The target was the PH domain of human beta-1-syntrophin.

Target sequence: EIRHLGWLAEKVPGESKKQWKPALVVLTEKDLLIYDSMPRRKEAWFSPVHTYPLLATRLVHSGPGKGSPQAGVDLSFATRTGTRQGIETHLFRAETSRDLSHWTRSIVQGCH

Starting minibinder sequence: MSNEIKLEMLSFLAEQFRVPVRDPALERRARRYMRNPAAVTRDDLVELLRVVLRFERAERRRAQ

A model of the two together, with the target as the first chain:
Amino acid sequence: EIRHLGWLAEKVPGESKKQWKPALVVLTEKDLLIYDSMPRRKEAWFSPVHTYPLLATRLVHSGPGKGSPQAGVDLSFATRTGTRQGIETHLFRAETSRDLSHWTRSIVQGCH
Amino acid sequence: MSNEIKLEMLSFLAEQFRVPVRDPALERRARRYMRNPAAVTRDDLVELLRVVLRFERAERRRAQ
């Protein structure tokens, strides 16, 4: 079941080091699901472009959360997912420090 | 989140509330949200989407 859903920016690999694209990100009990656009049909909700299993995923970077004196300076976080093809690192950026705190806390809880 | 993305999601939700879910109150709420998307929060959208996806999951179980 869905535990959290929201829009994040995800860094686009290989094309531009500064390019970020919006993504709809869904956290379930088992997975972090990535959609590159809002699904317009119910079937598309079951076909994310990426699925990062939480059991194989770790949070490896997070900017300062809500309540830090440095809140808002770095709204990014990064995950590392082990796959059959190797280790993948994925960088995301939240819209606010509150969102950043919520996403990072929820992801860490889901990885345990 | 842009108003365009909010409007796309709300249009999808309103249609689901009309036909497969058949919940006129939620359809009216989704269409009300479309009239002022700047006031619509992320939590508002998640709440409505959860209803639709719970309905779809139940439909898939009945088809098993």
């Amino acid at each position: 079941e869905i535990r959290h859903l929201g829009w994040l920016a995800e860094k686009v690999p290989g094309e531009s080091k500064k390019q970020w694209k919006p993504a709809l990100v869904v956290l379930t009990e088992k997975d972090l699901l990535i959609y590159d656009s809002m699904p317009r049909r119910k079937e598309a909700w079951f076909s994310p472009v990426h699925t990062y299993p939480l059991l194989a995923t770790r949070l490896v970077h997070s900017g300062p959360g809500k309540g830090s004196p440095q809140a808002g300076v770095d709204l990014s976080f990064a995950t590392r997912t082990g796959t059959r093809q190797g280790i993948e690192t994925h960088l995301f950026r939240a819209e606010t420090s509150r969102d950043l705190s919520h996403w990072t806390r929820s992801i860490v809880q889901g990885c345990h | 989140m842009s108003n365009e993305i909010k409007l796309e999601m709300l249009s999808f939700l309103a249609e689901q509330f009309r036909v497969p879910v058949r919940d006129p109150a939620l359809e009216r709420r989704a269409r009300r949200y479309m009239r002022n998307p700047a006031a619509v929060t992320r939590d508002d959208l998640v709440e409505l989407l959860r209803v639709v996806l719970r309905f779809e999951r139940a439909e898939r179980r009945r088809a098993q």

Every structure and binding outcome described here was predicted by computation rather than measured.

## Mutant 1: positions 1, 53 and 60

Put simply, p.Met1Val/p.Leu53Arg/p.Arg60Val made the binder stick less tightly in the prediction. In the starting design, Met1 at the binder's N terminus lay against target Trp7, while Leu53 and Arg60 in helix 3 met target Trp45 and Phe46, respectively. The mutant could not be placed reliably on the target. A charge beside Trp45 may have been costly, but no single change could be blamed. The starting design remained the reference, the best design so far.

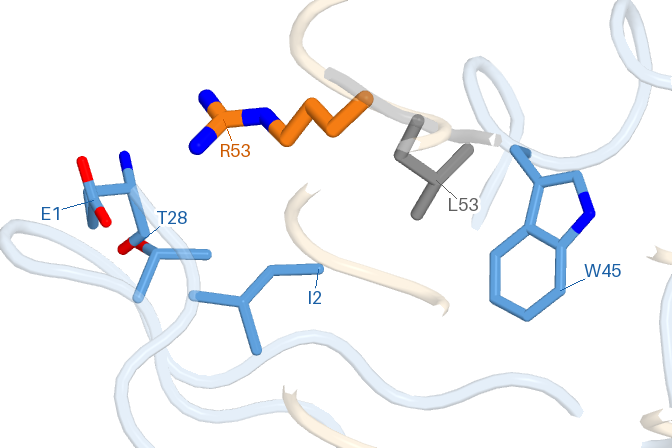
The p.Leu53Arg change is shown with the old side chain in gray, the new in orange, and target Glu1, Ile2, Thr28 and Trp45 in blue. Throughout, dashed lines are the polar contacts of just the one model drawn; the description keeps to bonds found in a majority of the models.

## Mutant 2: position 42

When p.Arg42Val was evaluated, the binder was predicted to bind far more strongly than the reference. Arg42, in helix 3, had formed a salt bridge with target Asp99. Valine instead nestled against His4 and Leu5 on a target strand, suggesting that compact nonpolar packing suited this site better than a flexible charged group. Binder Val46, Leu53 and Arg54 also gained contacts with target His4, Ile2 and Glu1, respectively. This mutant became the reference.

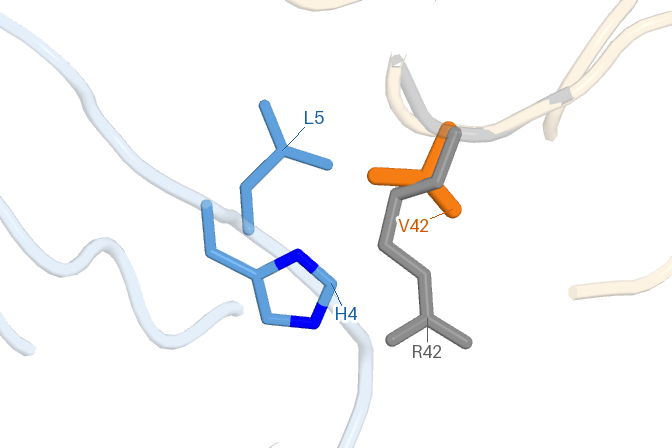
The p.Arg42Val change is shown beside target His4 and Leu5, with the old binder superimposed on the new pose.

## Mutant 3: position 53

The computed verdict on p.Leu53Tyr was a large loss in affinity. Leucine had touched target Ile2, Trp45 and Phe46, whereas tyrosine reached only Phe46. Its rigid ring probably fitted this hydrophobic patch poorly and shifted the binder, since binder Glu8, Phe12 and Arg54 also lost their packing against target Met38, Lys42 and Glu1, respectively. Leu53 was retained.

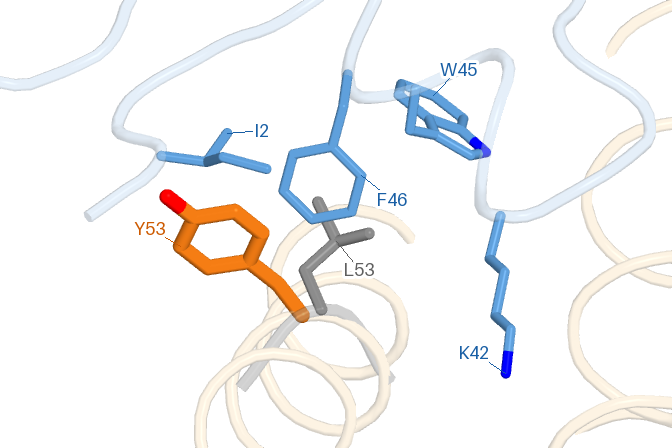
The p.Leu53Tyr change is shown with target Ile2, Lys42, Trp45 and Phe46.

## Mutant 4: position 54

With p.Arg54Tyr, the modelled binder appeared to hold the target less tightly. Arg54, in helix 3, had rested against target Glu1 and paired with its negative charge. Neutral tyrosine could not replace that salt bridge and found no lasting contact, which plausibly explained the loss. Binder Leu53 also parted from target Ile2. The change was discarded.

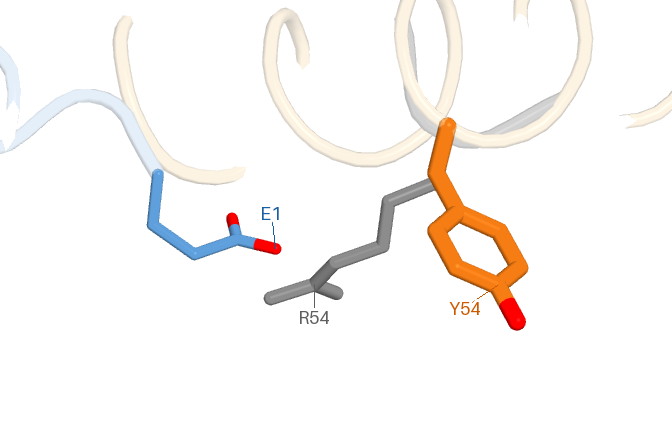
The p.Arg54Tyr change is shown beside target Glu1.

## Mutant 5: position 12

The p.Phe12Trp mutant was expected to bind less tightly than the reference. Phe12, in helix 1, had sat against target Arg40, Arg41, Lys42 and Trp45. Tryptophan exchanged the Arg41 contact for one with target Met38 and added a hydrogen bond to the Arg40 backbone. However, binder Leu53 lost its packing against target Ile2, as did binder Arg54 against target Glu1. The larger ring may have been accommodated at the expense of helix 3. Phe12 was kept.

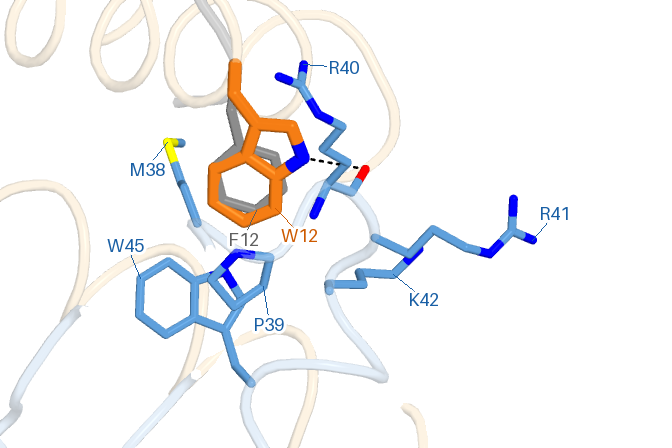
The p.Phe12Trp change is shown with target Met38 through Lys42 and Trp45.

## Mutant 6: positions 9, 16 and 42

In short, p.Met9Leu/p.Gln16Glu/p.Val42Trp made predicted binding much weaker. In helix 1 of the reference, Met9 contacted target Leu5 and Met38, and Gln16 only grazed target Lys42. Binder Val42 lay against target His4 and Leu5. No dependable arrangement emerged for the mutant complex. Tryptophan may have been too bulky for the site valine had occupied, but its effect could not be separated from those of the other changes. None was carried forward.

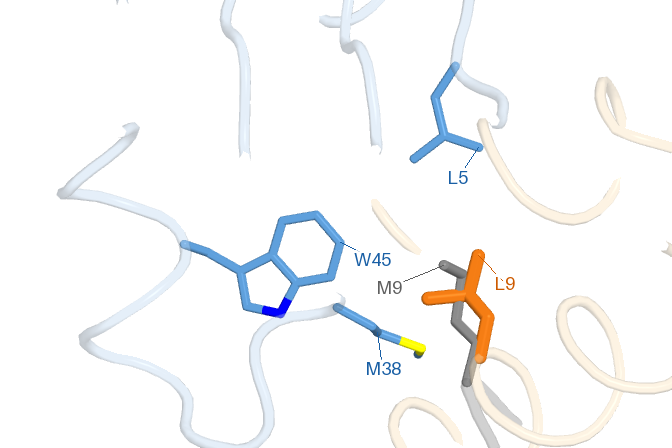
The p.Met9Leu change is shown with target Leu5, Met38 and Trp45.

## Mutant 7: position 50

On evaluation, p.Arg50Asn gave stronger computed binding than the reference. Arg50, in helix 3, had formed a hydrogen bond to the backbone of target Ile2. Asparagine preserved that bond and also settled against target Glu1 and Ile2. Its short amide side chain probably combined hydrogen bonding with a closer fit to the start of the target chain. This mutant, carrying Val42 and Asn50, became the reference.

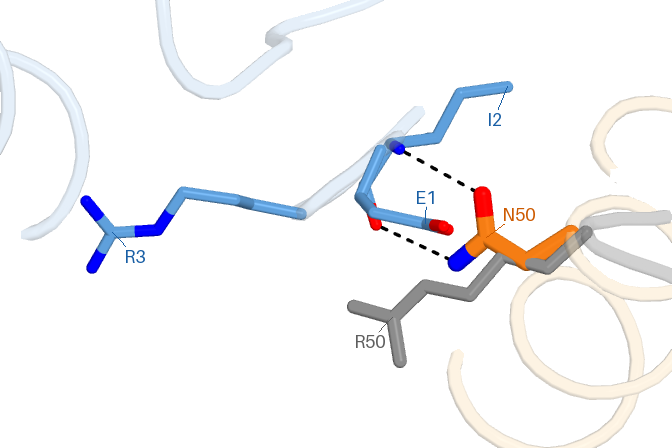
The p.Arg50Asn change is shown with target Glu1, Ile2 and Arg3.

## Mutant 8: positions 8, 57 and 60

The prediction for p.Glu8Trp/p.Arg57Ala/p.Arg60Tyr read as a steep fall in affinity. Glu8, in helix 1, had touched target Met38 and formed a salt bridge with target Arg40. Binder Arg57 had paired with target Glu1 and, like Arg60, leaned on target Phe46. The mutant had no convincing position on the target. Removing charge pairs from both helices was a plausible cause, although the changes were not tested separately. The reference stood.

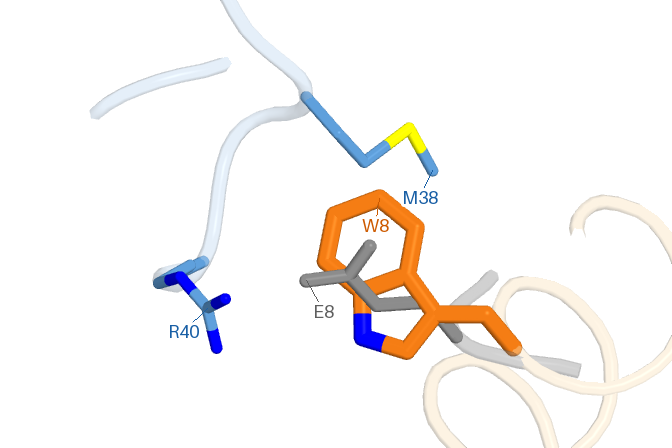
The p.Glu8Trp change is shown beside target Met38 and Arg40.

## Mutant 9: position 53

With p.Leu53Ile, the binder appeared to bind less tightly in the model. Leucine had contacted target Trp45 and Phe46, whereas isoleucine met Ile2 and Phe46. Branching nearer the backbone may have steered the side chain away from Trp45. Binder Glu56 gained a salt bridge with target Lys42, but binder Glu8 lost its bridge to target Arg40 and its contact with Met38, and binder Asn50 slipped off target Glu1. The change was not kept.

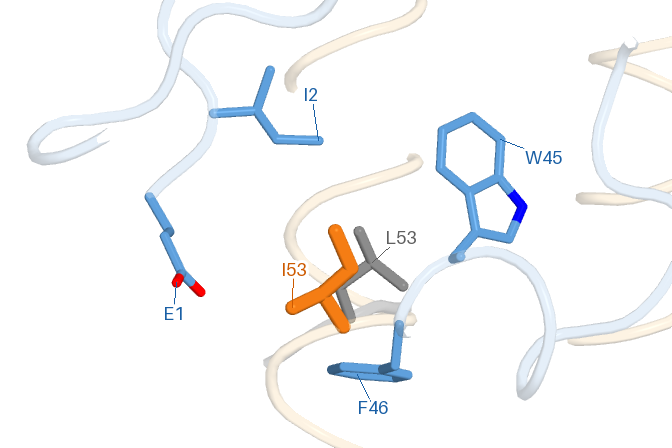
The p.Leu53Ile change is shown with target Glu1, Ile2, Trp45 and Phe46.

## Mutant 10: position 50

The p.Asn50Val mutant was expected to bind far less tightly than the reference. Asparagine had fitted against target Glu1 and Ile2 and bonded to the Ile2 backbone; the mutant complex was too uncertain for contacts to be assigned. Unlike asparagine and arginine, valine has no side chain group for hydrogen bonding, so the result suggested that this bond helped anchor helix 3. Asn50 stayed.

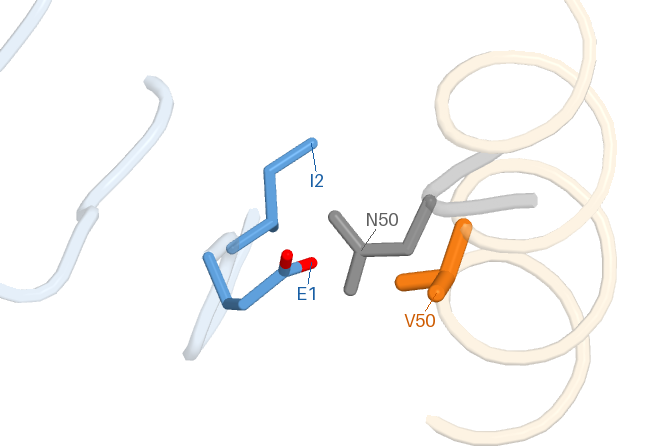
The p.Asn50Val change is shown beside target Glu1 and Ile2.

## Mutant 11: position 49

Put simply, p.Leu49Val left predicted binding about as tight as before. Leu49, in helix 3, had reached target Ile2 and Trp45, and the shorter valine kept only Trp45. Binder Glu8 lost its contact with target Met38 and its salt bridge with Arg40. Meanwhile, binder Met1 gained contact with target Gly6 and a backbone hydrogen bond to target Glu95, and binder Met9 reached target Leu24. Gains and losses apparently balanced, and the reference kept Leu49.

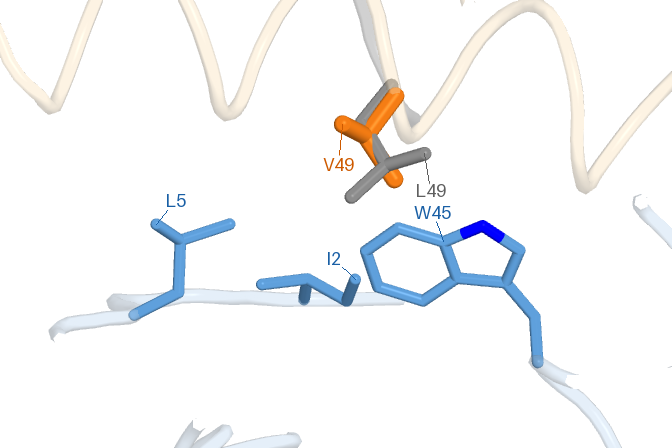
The p.Leu49Val change is shown with target Ile2, Leu5 and Trp45.

## Mutant 12: positions 53, 56 and 57

Evaluation of p.Leu53Met/p.Glu56Trp/p.Arg57His predicted stronger binding than the reference. Binder Trp56 kept the contacts glutamate had made with target Lys42 and Phe46 and added Trp45. Met53 only brushed target Ile2 and Phe46, where leucine had rested on Trp45 and Phe46. His57 stayed against Phe46 but lacked arginine's salt bridge with target Glu1.

Elsewhere, binder Met1 and Met9 gained the same contacts as in mutant 11, and Phe12 lost touch with target Lys42. The broad ring of Trp56 may have compensated for lighter packing at position 53, but the gain could be credited only to the changes together. All three entered the reference.

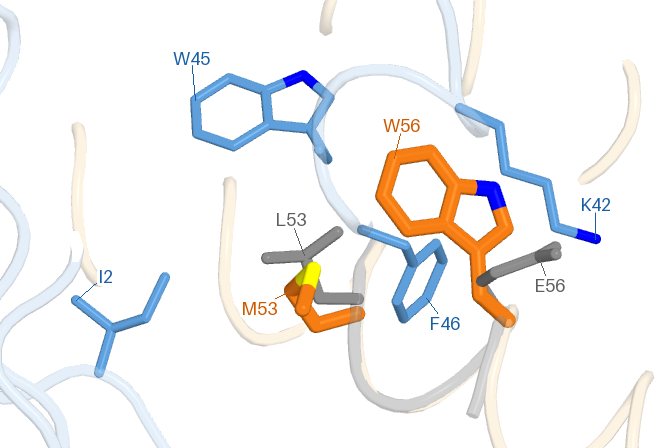
The p.Glu56Trp and p.Leu53Met changes are shown with target Ile2, Lys42, Trp45 and Phe46.

## Mutant 13: position 5

The computed reading of p.Ile5Arg was a gain in affinity. Ile5, in helix 1, had lain against Trp7 on a target strand. Arginine kept that contact and added a salt bridge to Glu95 in a target loop, probably because its long side chain could both cover the ring and reach the acid. Binder Met1 gave up its links to target Gly6 and Glu95, and binder Phe12 traded target Arg41 for Met38. This mutant became the reference.

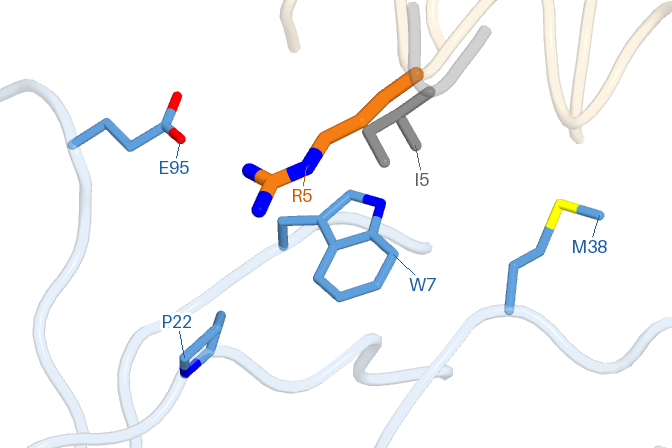
The p.Ile5Arg change is shown with target Trp7, Pro22, Met38 and Glu95.

## Mutant 14: position 56

With p.Trp56Leu, the modelled binder appeared to bind about as tightly as the reference. Leucine retained target Lys42 and Phe46 but lost Trp45, which binder Met53 now contacted, perhaps making up the difference. Binder Asn50 gained a hydrogen bond to target Glu1, binder Phe12 exchanged target Met38 for Lys42, and binder Met1 left target Leu5. The reference kept Trp56.

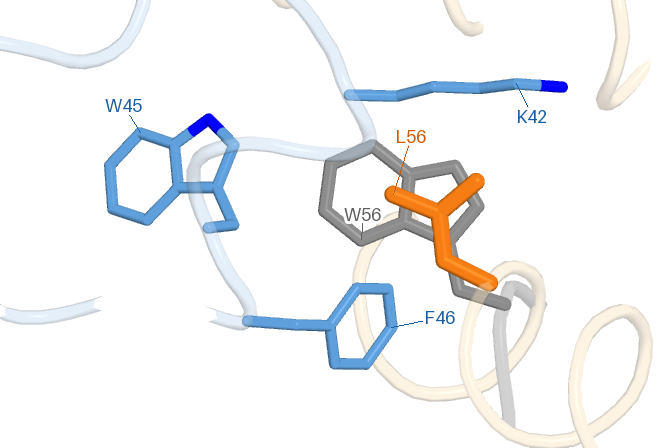
The p.Trp56Leu change is shown with target Lys42, Trp45 and Phe46.

## What the predictions favored

The best design was mutant 13, predicted to bind far more strongly than the starting design, from which it differed by p.Ile5Arg/p.Arg42Val/p.Arg50Asn/p.Leu53Met/p.Glu56Trp/p.Arg57His.

Final sequence: MSNERKLEMLSFLAEQFRVPVRDPALERRARRYMRNPAAVTVDDLVELLNVVMRFWHAERRRAQ

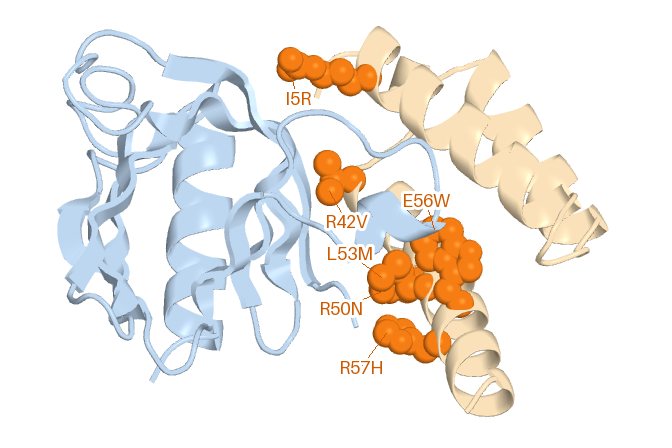
The final complex is shown with the target in pale blue, the binder in pale orange, and side chains that differ from the start as orange spheres.

In binder helix 1, the predictions favored arginine at position 5, spanning target Trp7 and Glu95, and phenylalanine over tryptophan at position 12. Binder Glu8 paired with target Arg40, and Met9 covered target Leu5, Leu24 and Met38, although neither was varied alone.

In helix 3, they favored compact, nonpolar valine at position 42, joining Val46 against target His4 and Leu5, and asparagine at position 50, bonded to the target Ile2 backbone. Binder positions 49, 53, 56, 57 and 60 covered target Trp45 and Phe46. Leucine or valine served at 49, and tryptophan or leucine at 56 alongside Met53. Keeping a hydrophobic side chain at either 53 or 56 against Trp45 seemed to matter.

The single changes to avoid, by these predictions, were valine at 50, tyrosine or isoleucine at 53, tyrosine in place of arginine at 54, and tryptophan at 12. Overall, the models favored close nonpolar packing supported by well-placed polar contacts.